# Reshaping an antibody interface with RaiA

The target was the bacterial ribosome-associated translation inhibitor RaiA: MQIDIQARDFTLTEGLRAHVERRLRFALTRYRDCVRRITVRLADVNGPRRGADKRCLLQLRLNGLPDIIVEDIEADLYVAVDRAVSRARRTVERYQQRRRNPLNHPFQQGSDDWV

The starting binder was an antibody Fv: VH: QVQLQESGPGLVKPSETLSLTCTVSGFSVSDYDLHWVRQAPGKGLEWLGVIDSDGGTDYNTPFTSRLTISVDTSKNQFSLKLSSVTAADTAVYYCAREDKSALDHWGQGTLVTVSS VL: EIVLTQSPDFQSVTPKEKVTITCRASQSLYEFLHWYQQKPDQSPKLLIKHASELESGIPSRFSGSGSGTDFTLTINSLEAEDAATYYCQQSVRYPYTFGQGTKLEIK

Residues are numbered sequentially along each chain, not by an antibody scheme. All structures and changes in binding described here were computed, and none was measured.

The site lay mostly on RaiA's strands and was rich in arginine. VH faced target Arg36 and Arg37, while VL covered target Arg8, Arg41, Arg55 and Arg61, along with the nonpolar Leu57 and Ile69. Each variant was compared with the parent sequence, meaning the best design up to that point.

## Around the target's arginines

The first variant combined VH S53Y/S101T with VL E53K/Y96P. VH Ser53 had hydrogen-bonded to target Gln2, and VH Ser101 had only grazed the surface. VL Glu53 had formed salt bridges with target Arg8 and Arg41, and VL Tyr96 had hydrogen-bonded to and rested against target Arg61. The variant gave a large loss in predicted affinity. No reliable pose emerged, plausibly because lysine faced like charges and proline could not replace tyrosine's contacts.

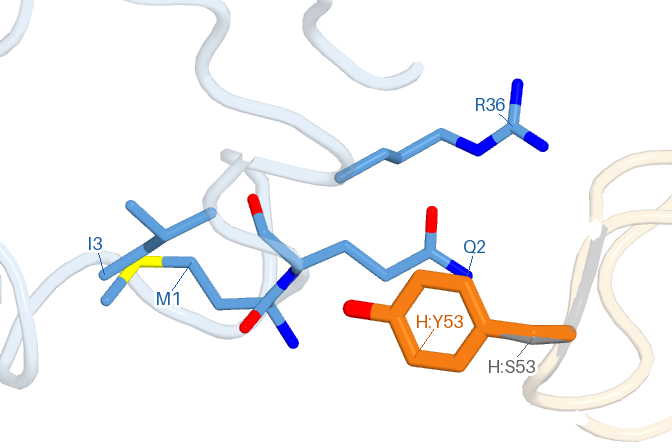
VH S53Y is overlaid on the parent pose near target Gln2 and Arg36, with the old side chain gray, the new one orange and target residues blue. Here and below, any dashes link polar atoms that lie close in one sampled model; the text counts only contacts that most of the models share.

Next came VH G56Y with VL H50Q. VH Gly56 had hardly reached target Arg36, while VL His50 had packed against target Arg41 and hydrogen-bonded to it. Predicted affinity stayed about the same, and the parent sequence was kept. VH Tyr56 lay against target Arg36 and Asn63, and VL Gln50 still packed against target Arg41 while making a backbone hydrogen bond with target Arg8. The added contacts brought no clear benefit.

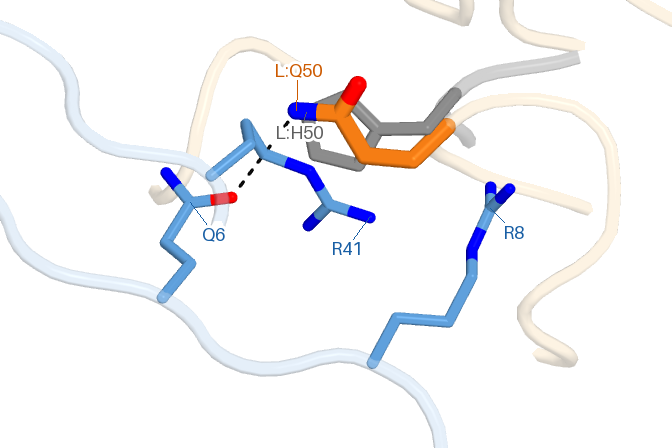
VL H50Q is shown with target Gln6, Arg8 and Arg41.

VH D31S/E98T removed two acids: Asp31, which had no lasting contact, and Glu98, which had paired with target Arg37. Incorporating these changes was predicted to reduce affinity sharply. The complex could not be modelled confidently, and the missing Glu98 salt bridge was the likelier cause.

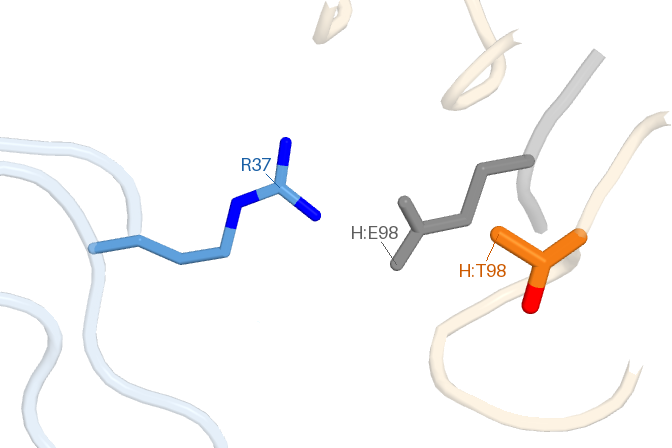
VH E98T is shown beside target Arg37.

VL E31D/R93S shortened two side chains. VL Glu31 had formed salt bridges with target Arg8, Arg41 and Arg55 and touched target Leu57, while VL Arg93 had rested on target Asp67. Predicted binding worsened greatly, leaving no dependable pose. Aspartate keeps the charge but is one methylene shorter, so reach may have mattered.

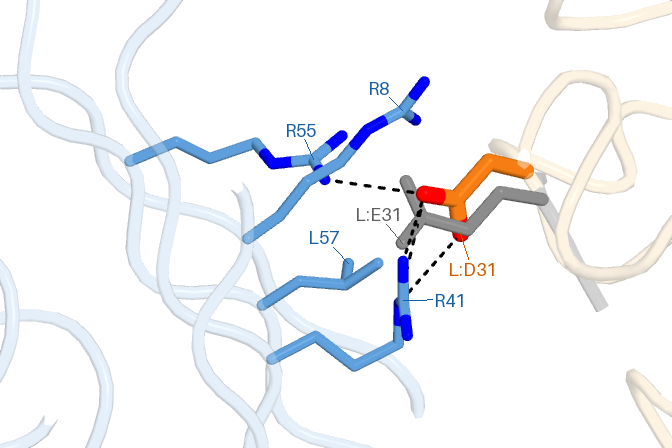
VL E31D is shown among target Arg8, Arg41, Arg55 and Leu57.

VH D52Y/D58N/E98I came with VL Y94R. VH Asp52 and Asp58 had paired with target Arg36, VH Glu98 had paired with target Arg37, and VL Tyr94 had leaned on target Arg61. Predicted recognition was far poorer than in the parent sequence, and the binder's placement was uncertain. Removing acids while adding arginine probably spoiled the charge match with this basic surface.

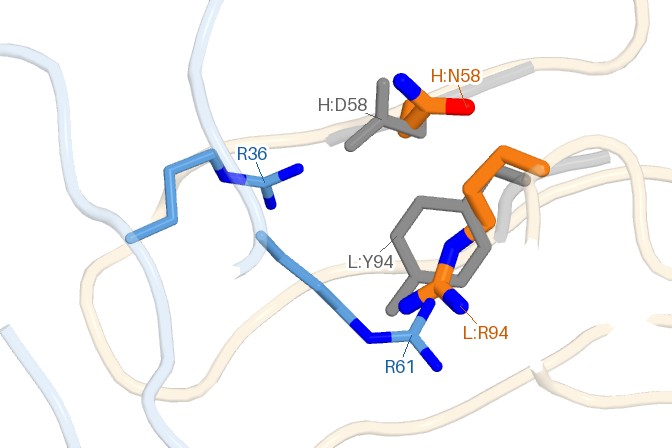
VL Y94R and VH D58N are overlaid on the parent pose with target Arg61 and Arg36.

## The VH loops

In VH G56Y/K100H, the changes fell on Gly56, at the fringe of target Arg36, and Lys100, which had packed against target Gln6. The variant's predicted affinity increased, and it became the parent sequence. VH Tyr56 covered target Arg36 and Asn63, while VH His100 kept the Gln6 contact and hydrogen-bonded to target Asp4. VL Arg93 no longer packed against target Asp67. Added packing, the new bond and less positive charge could all have helped, but neither change was tested alone.

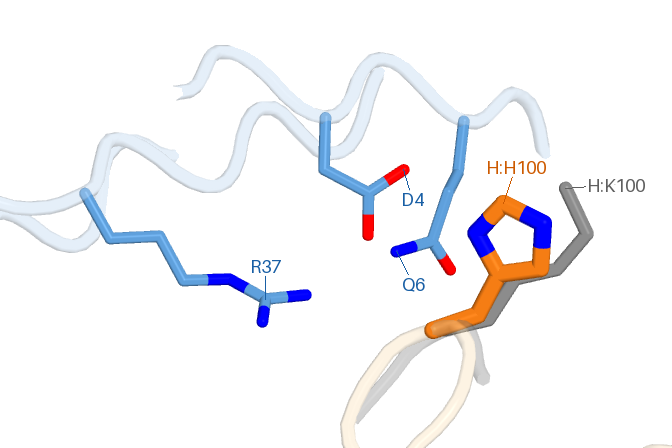
VH K100H is shown with target Asp4, Gln6 and Arg37.

VH Y56R/H100Y then replaced both new residues, the tyrosine on target Arg36 and Asn63 and the histidine on target Asp4 and Gln6. The result was a large predicted affinity loss, without a trustworthy pose. Arginine may have been repelled by target Arg36, or the larger tyrosine may have fitted histidine's place poorly.

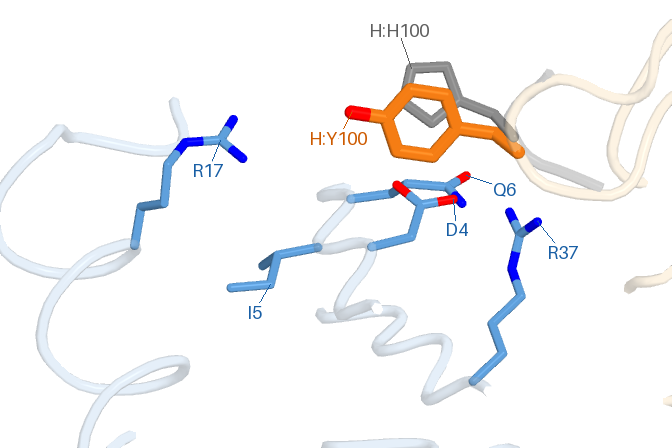
VH H100Y is overlaid on the parent pose near target Asp4, Gln6 and Arg37.

## CDR-L1 over target Arg41 and Leu57

VH S101N was paired with VL E31F. The serine had brushed target Thr39 and Gln59, and the glutamate had engaged target Arg8, Arg41, Arg55 and Leu57. Predicted affinity went down steeply, and no convincing complex formed. Phenylalanine cannot make salt bridges, which offered a likely explanation, although the VH change may have contributed.

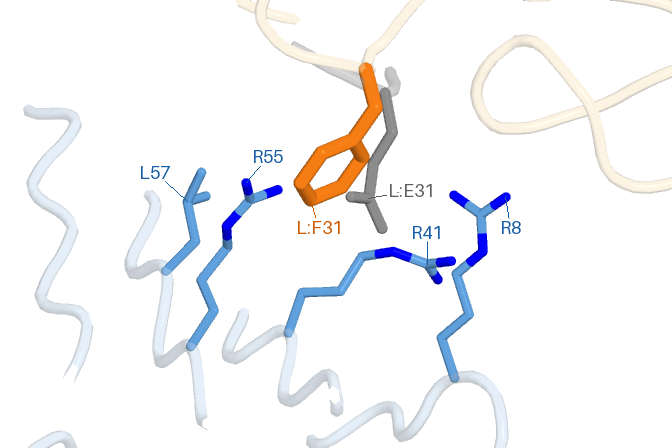
VL E31F is shown with target Arg8, Arg41, Arg55 and Leu57.

VL E31Y/F32Y altered the same glutamate and its neighbour Phe32, which had lain across target Arg41, Leu57 and Gln59. Incorporating the pair was expected to reduce affinity greatly. The new contacts could not be established, but the acid was gone and an added hydroxyl may have disturbed the ring's packing.

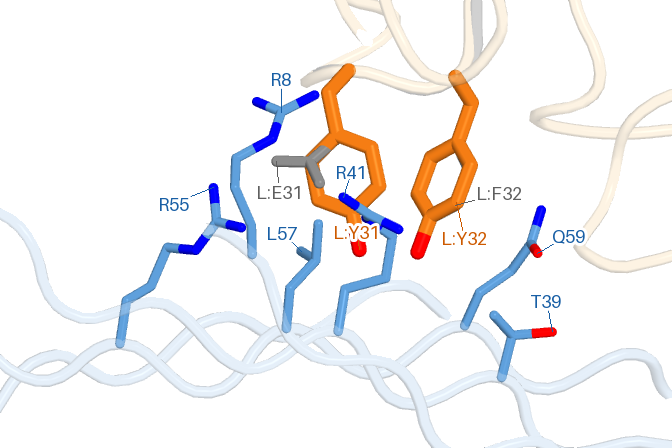
VL E31Y/F32Y is overlaid on the parent pose near target Arg41, Arg55, Leu57 and Gln59.

VL E31Y/F32I revisited those salt bridges and that packing, now with a branched aliphatic residue replacing the phenylalanine. Computed binding worsened severely, again with an unresolved pose. Losing VL Glu31 was the simplest shared explanation, so the tolerance of position 32 remained unknown.

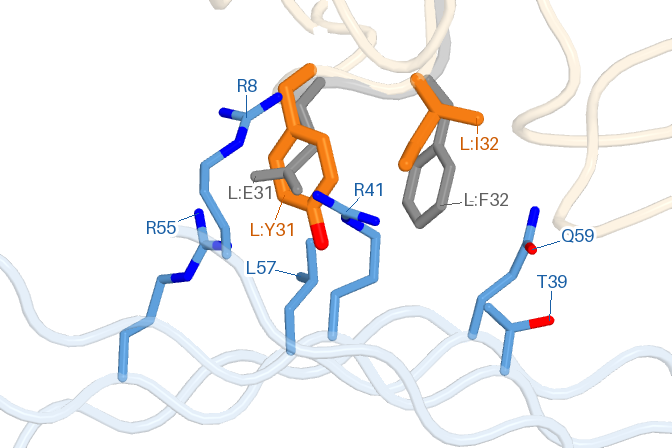
VL E31Y/F32I is overlaid on the parent pose near target Arg8, Arg41, Leu57 and Gln59.

## The flanks at target Arg36 and Arg8

VH Y56R with VL S52K replaced the tyrosine on target Arg36 and Asn63 and a serine hydrogen-bonded to target Arg8. Predicted recognition was roughly equal to that of the parent sequence, which was retained. VH Arg56 packed against target Arg36 despite their like charges, and VL Lys52 sat near target Arg8. Gains elsewhere may have compensated, as VH Glu98 paired with target Arg37 and VL Arg93 met target Asp67. This tolerance of Y56R cast more suspicion on VH H100Y in the earlier pair.

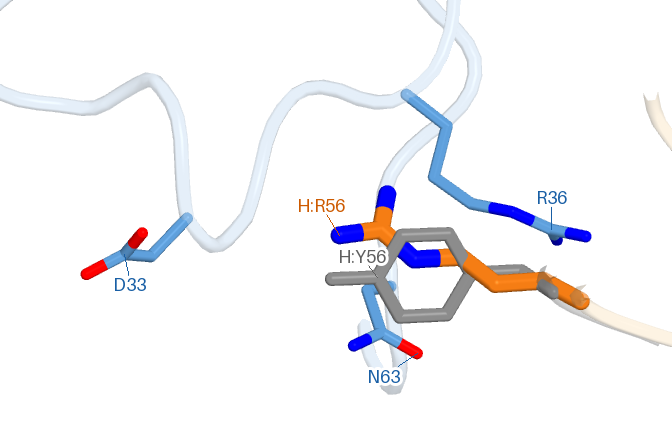
VH Y56R is shown with target Asp33, Arg36 and Asn63.

VL Y30H/E31D changed Tyr30, which had covered target Leu57 and Ile69, and Glu31, still set among target Arg8, Arg41, Arg55 and Leu57. The variant's modelled affinity decreased greatly. Yet VL His30 kept the tyrosine's contacts, and VL Asp31 kept the salt bridges, losing only the packing on target Leu57. The contacts did not explain so large a drop.

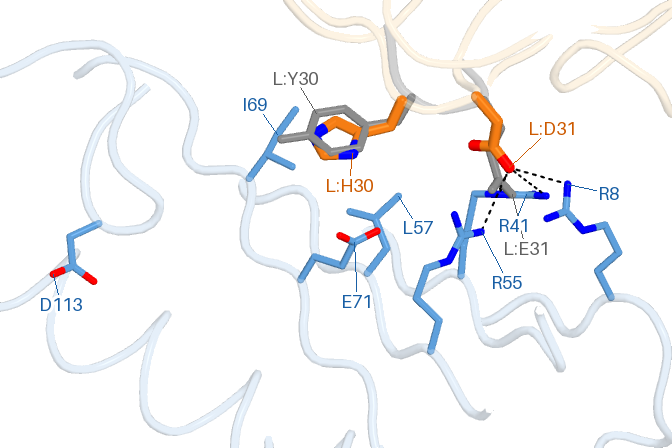
VL Y30H/E31D is shown with target Arg8, Arg41, Arg55, Leu57 and Ile69.

VL H50Q/S52D/S91T/R93S spanned two loops. VL His50 had bonded to target Arg8 and Arg41, and VL Ser52 to target Arg8. VL Ser91 had made backbone hydrogen bonds with target Gln59 and Arg61, while VL Arg93 had only skimmed the target. The variant brought a gain in predicted affinity, and all four changes were carried forward.

VL Asp52 formed a salt bridge with target Arg8, which VL Glu31 released. VL Gln50 hydrogen-bonded to target Gln6 and packed against target Arg41, VL Thr91 kept the backbone bonds, and VL Ser93 touched target Asp67. VH Tyr56 lost its contact with target Asn63. Adding an acid and removing a base probably suited the site, though no single change could be credited.

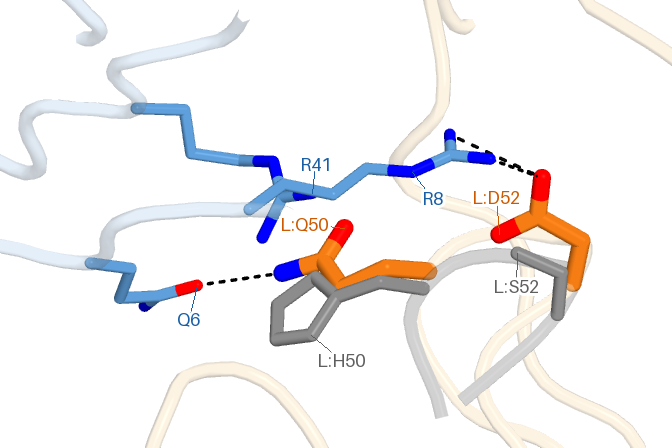
VL H50Q/S52D is shown with target Gln6, Arg8 and Arg41.

## Across the VH and VL contacts

VH S53L/Y56E was combined with VL E31D/S93N. VH Ser53 had bonded to target Gln2, and VH Tyr56 had rested on target Arg36. VL Glu31 had paired with target Arg41 and Arg55, and VL Ser93 had touched target Asp67. Predicted affinity went far down, with no credible pose. Shortening Glu31 was again a suspect, alongside the loss of a hydrogen-bonding group and an aromatic ring in VH.

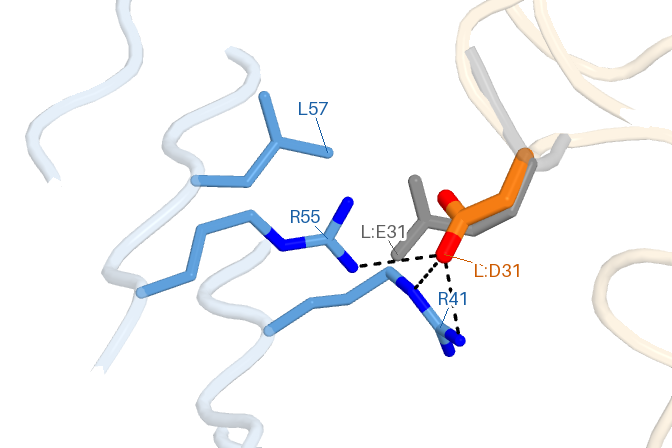
VL E31D is shown beside target Arg41, Arg55 and Leu57.

VH D33E with VL T91L enlarged an aspartate paired with target Arg37 and a threonine making backbone bonds with target Gln59 and Arg61. Incorporating them was predicted to cut affinity sharply. VH Glu33 switched to target Arg61, which VH Glu98 also engaged. VL Leu91 kept its backbone bonds, but VL Val92 lost its bond to target Gln59, and target Arg61 lost VL Tyr94's packing and VL Tyr96's hydrogen bond. The larger side chains seemed to have disrupted the network around that arginine.

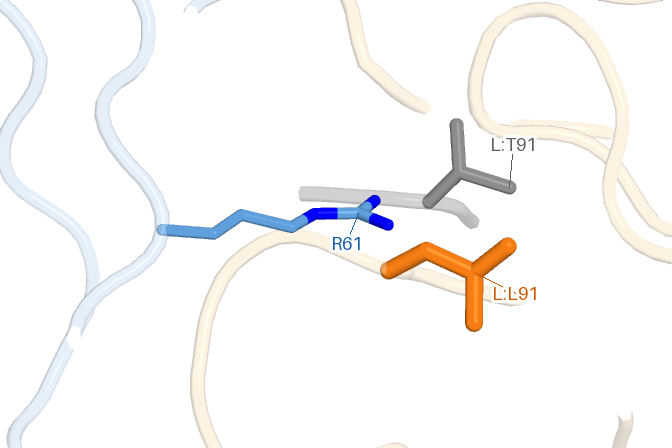
VL T91L is shown beside target Arg61.

VH D54N was joined with VL Y30H. The aspartate had made only glancing contact with target Met1, Gln2 and Arg36, and the tyrosine had covered target Leu57 and Ile69. Predicted binding improved, and both changes were kept. VH Asn54 remained peripheral, VL His30 packed only against target Ile69, and VH Tyr56 regained target Asn63. These contacts did not readily explain the gain, but the result suggested that E31D had been the costly half of VL Y30H/E31D.

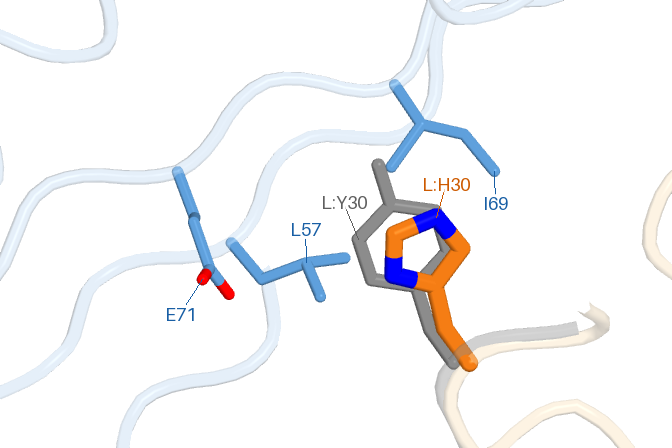
VL Y30H is shown with target Leu57, Ile69 and Glu71.

## The whole interface

The best design carried VH D54N/G56Y/K100H and VL Y30H/H50Q/S52D/S91T/R93S. Its interface was modelled with confidence, and its predicted binding was far better than the starting design's.

Its sequence was: VH: QVQLQESGPGLVKPSETLSLTCTVSGFSVSDYDLHWVRQAPGKGLEWLGVIDSNGYTDYNTPFTSRLTISVDTSKNQFSLKLSSVTAADTAVYYCAREDHSALDHWGQGTLVTVSS VL: EIVLTQSPDFQSVTPKEKVTITCRASQSLHEFLHWYQQKPDQSPKLLIKQADELESGIPSRFSGSGSGTDFTLTINSLEAEDAATYYCQQTVSYPYTFGQGTKLEIK

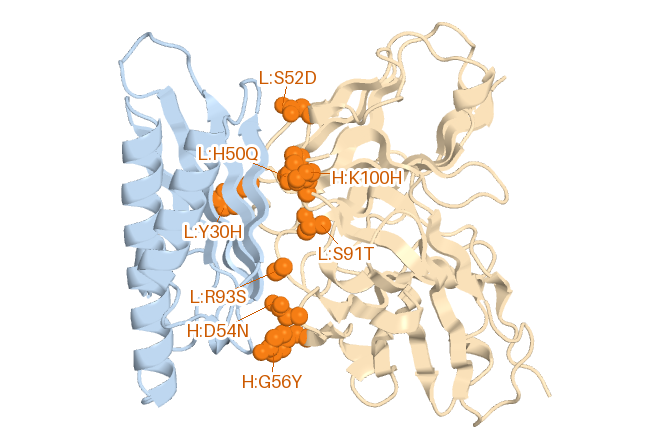
The final complex is shown with the target pale blue, the binder pale orange and side chains differing from the start as orange spheres.

The predictions favored well-placed acids facing RaiA's arginines: VH Asp33 and Glu98 for target Arg37, VH Asp52 and Asp58 for target Arg36, VL Asp52 for target Arg8, and VL Glu53 for target Arg41. They also favored keeping VL Glu31 against target Arg41 and Arg55. Every variant that replaced it, even with aspartate, fared far worse, although each carried other changes.

Around these charges, the favored design packed aromatic rings against arginines, with VH Tyr56 on target Arg36, VL Phe32 on target Arg41, and VL Tyr94 and Tyr96 on target Arg61. Polar side chains at VH Ser53, VH His100, VH Ser101 and VL Gln50 bonded to the target strand bearing Gln2, Asp4 and Gln6.

The predictions argued against removing or resizing salt-bridging acids and against adding bulk near target Arg61. They left more room for change at VH positions 54 and 56 and VL positions 30, 50, 52 and 93.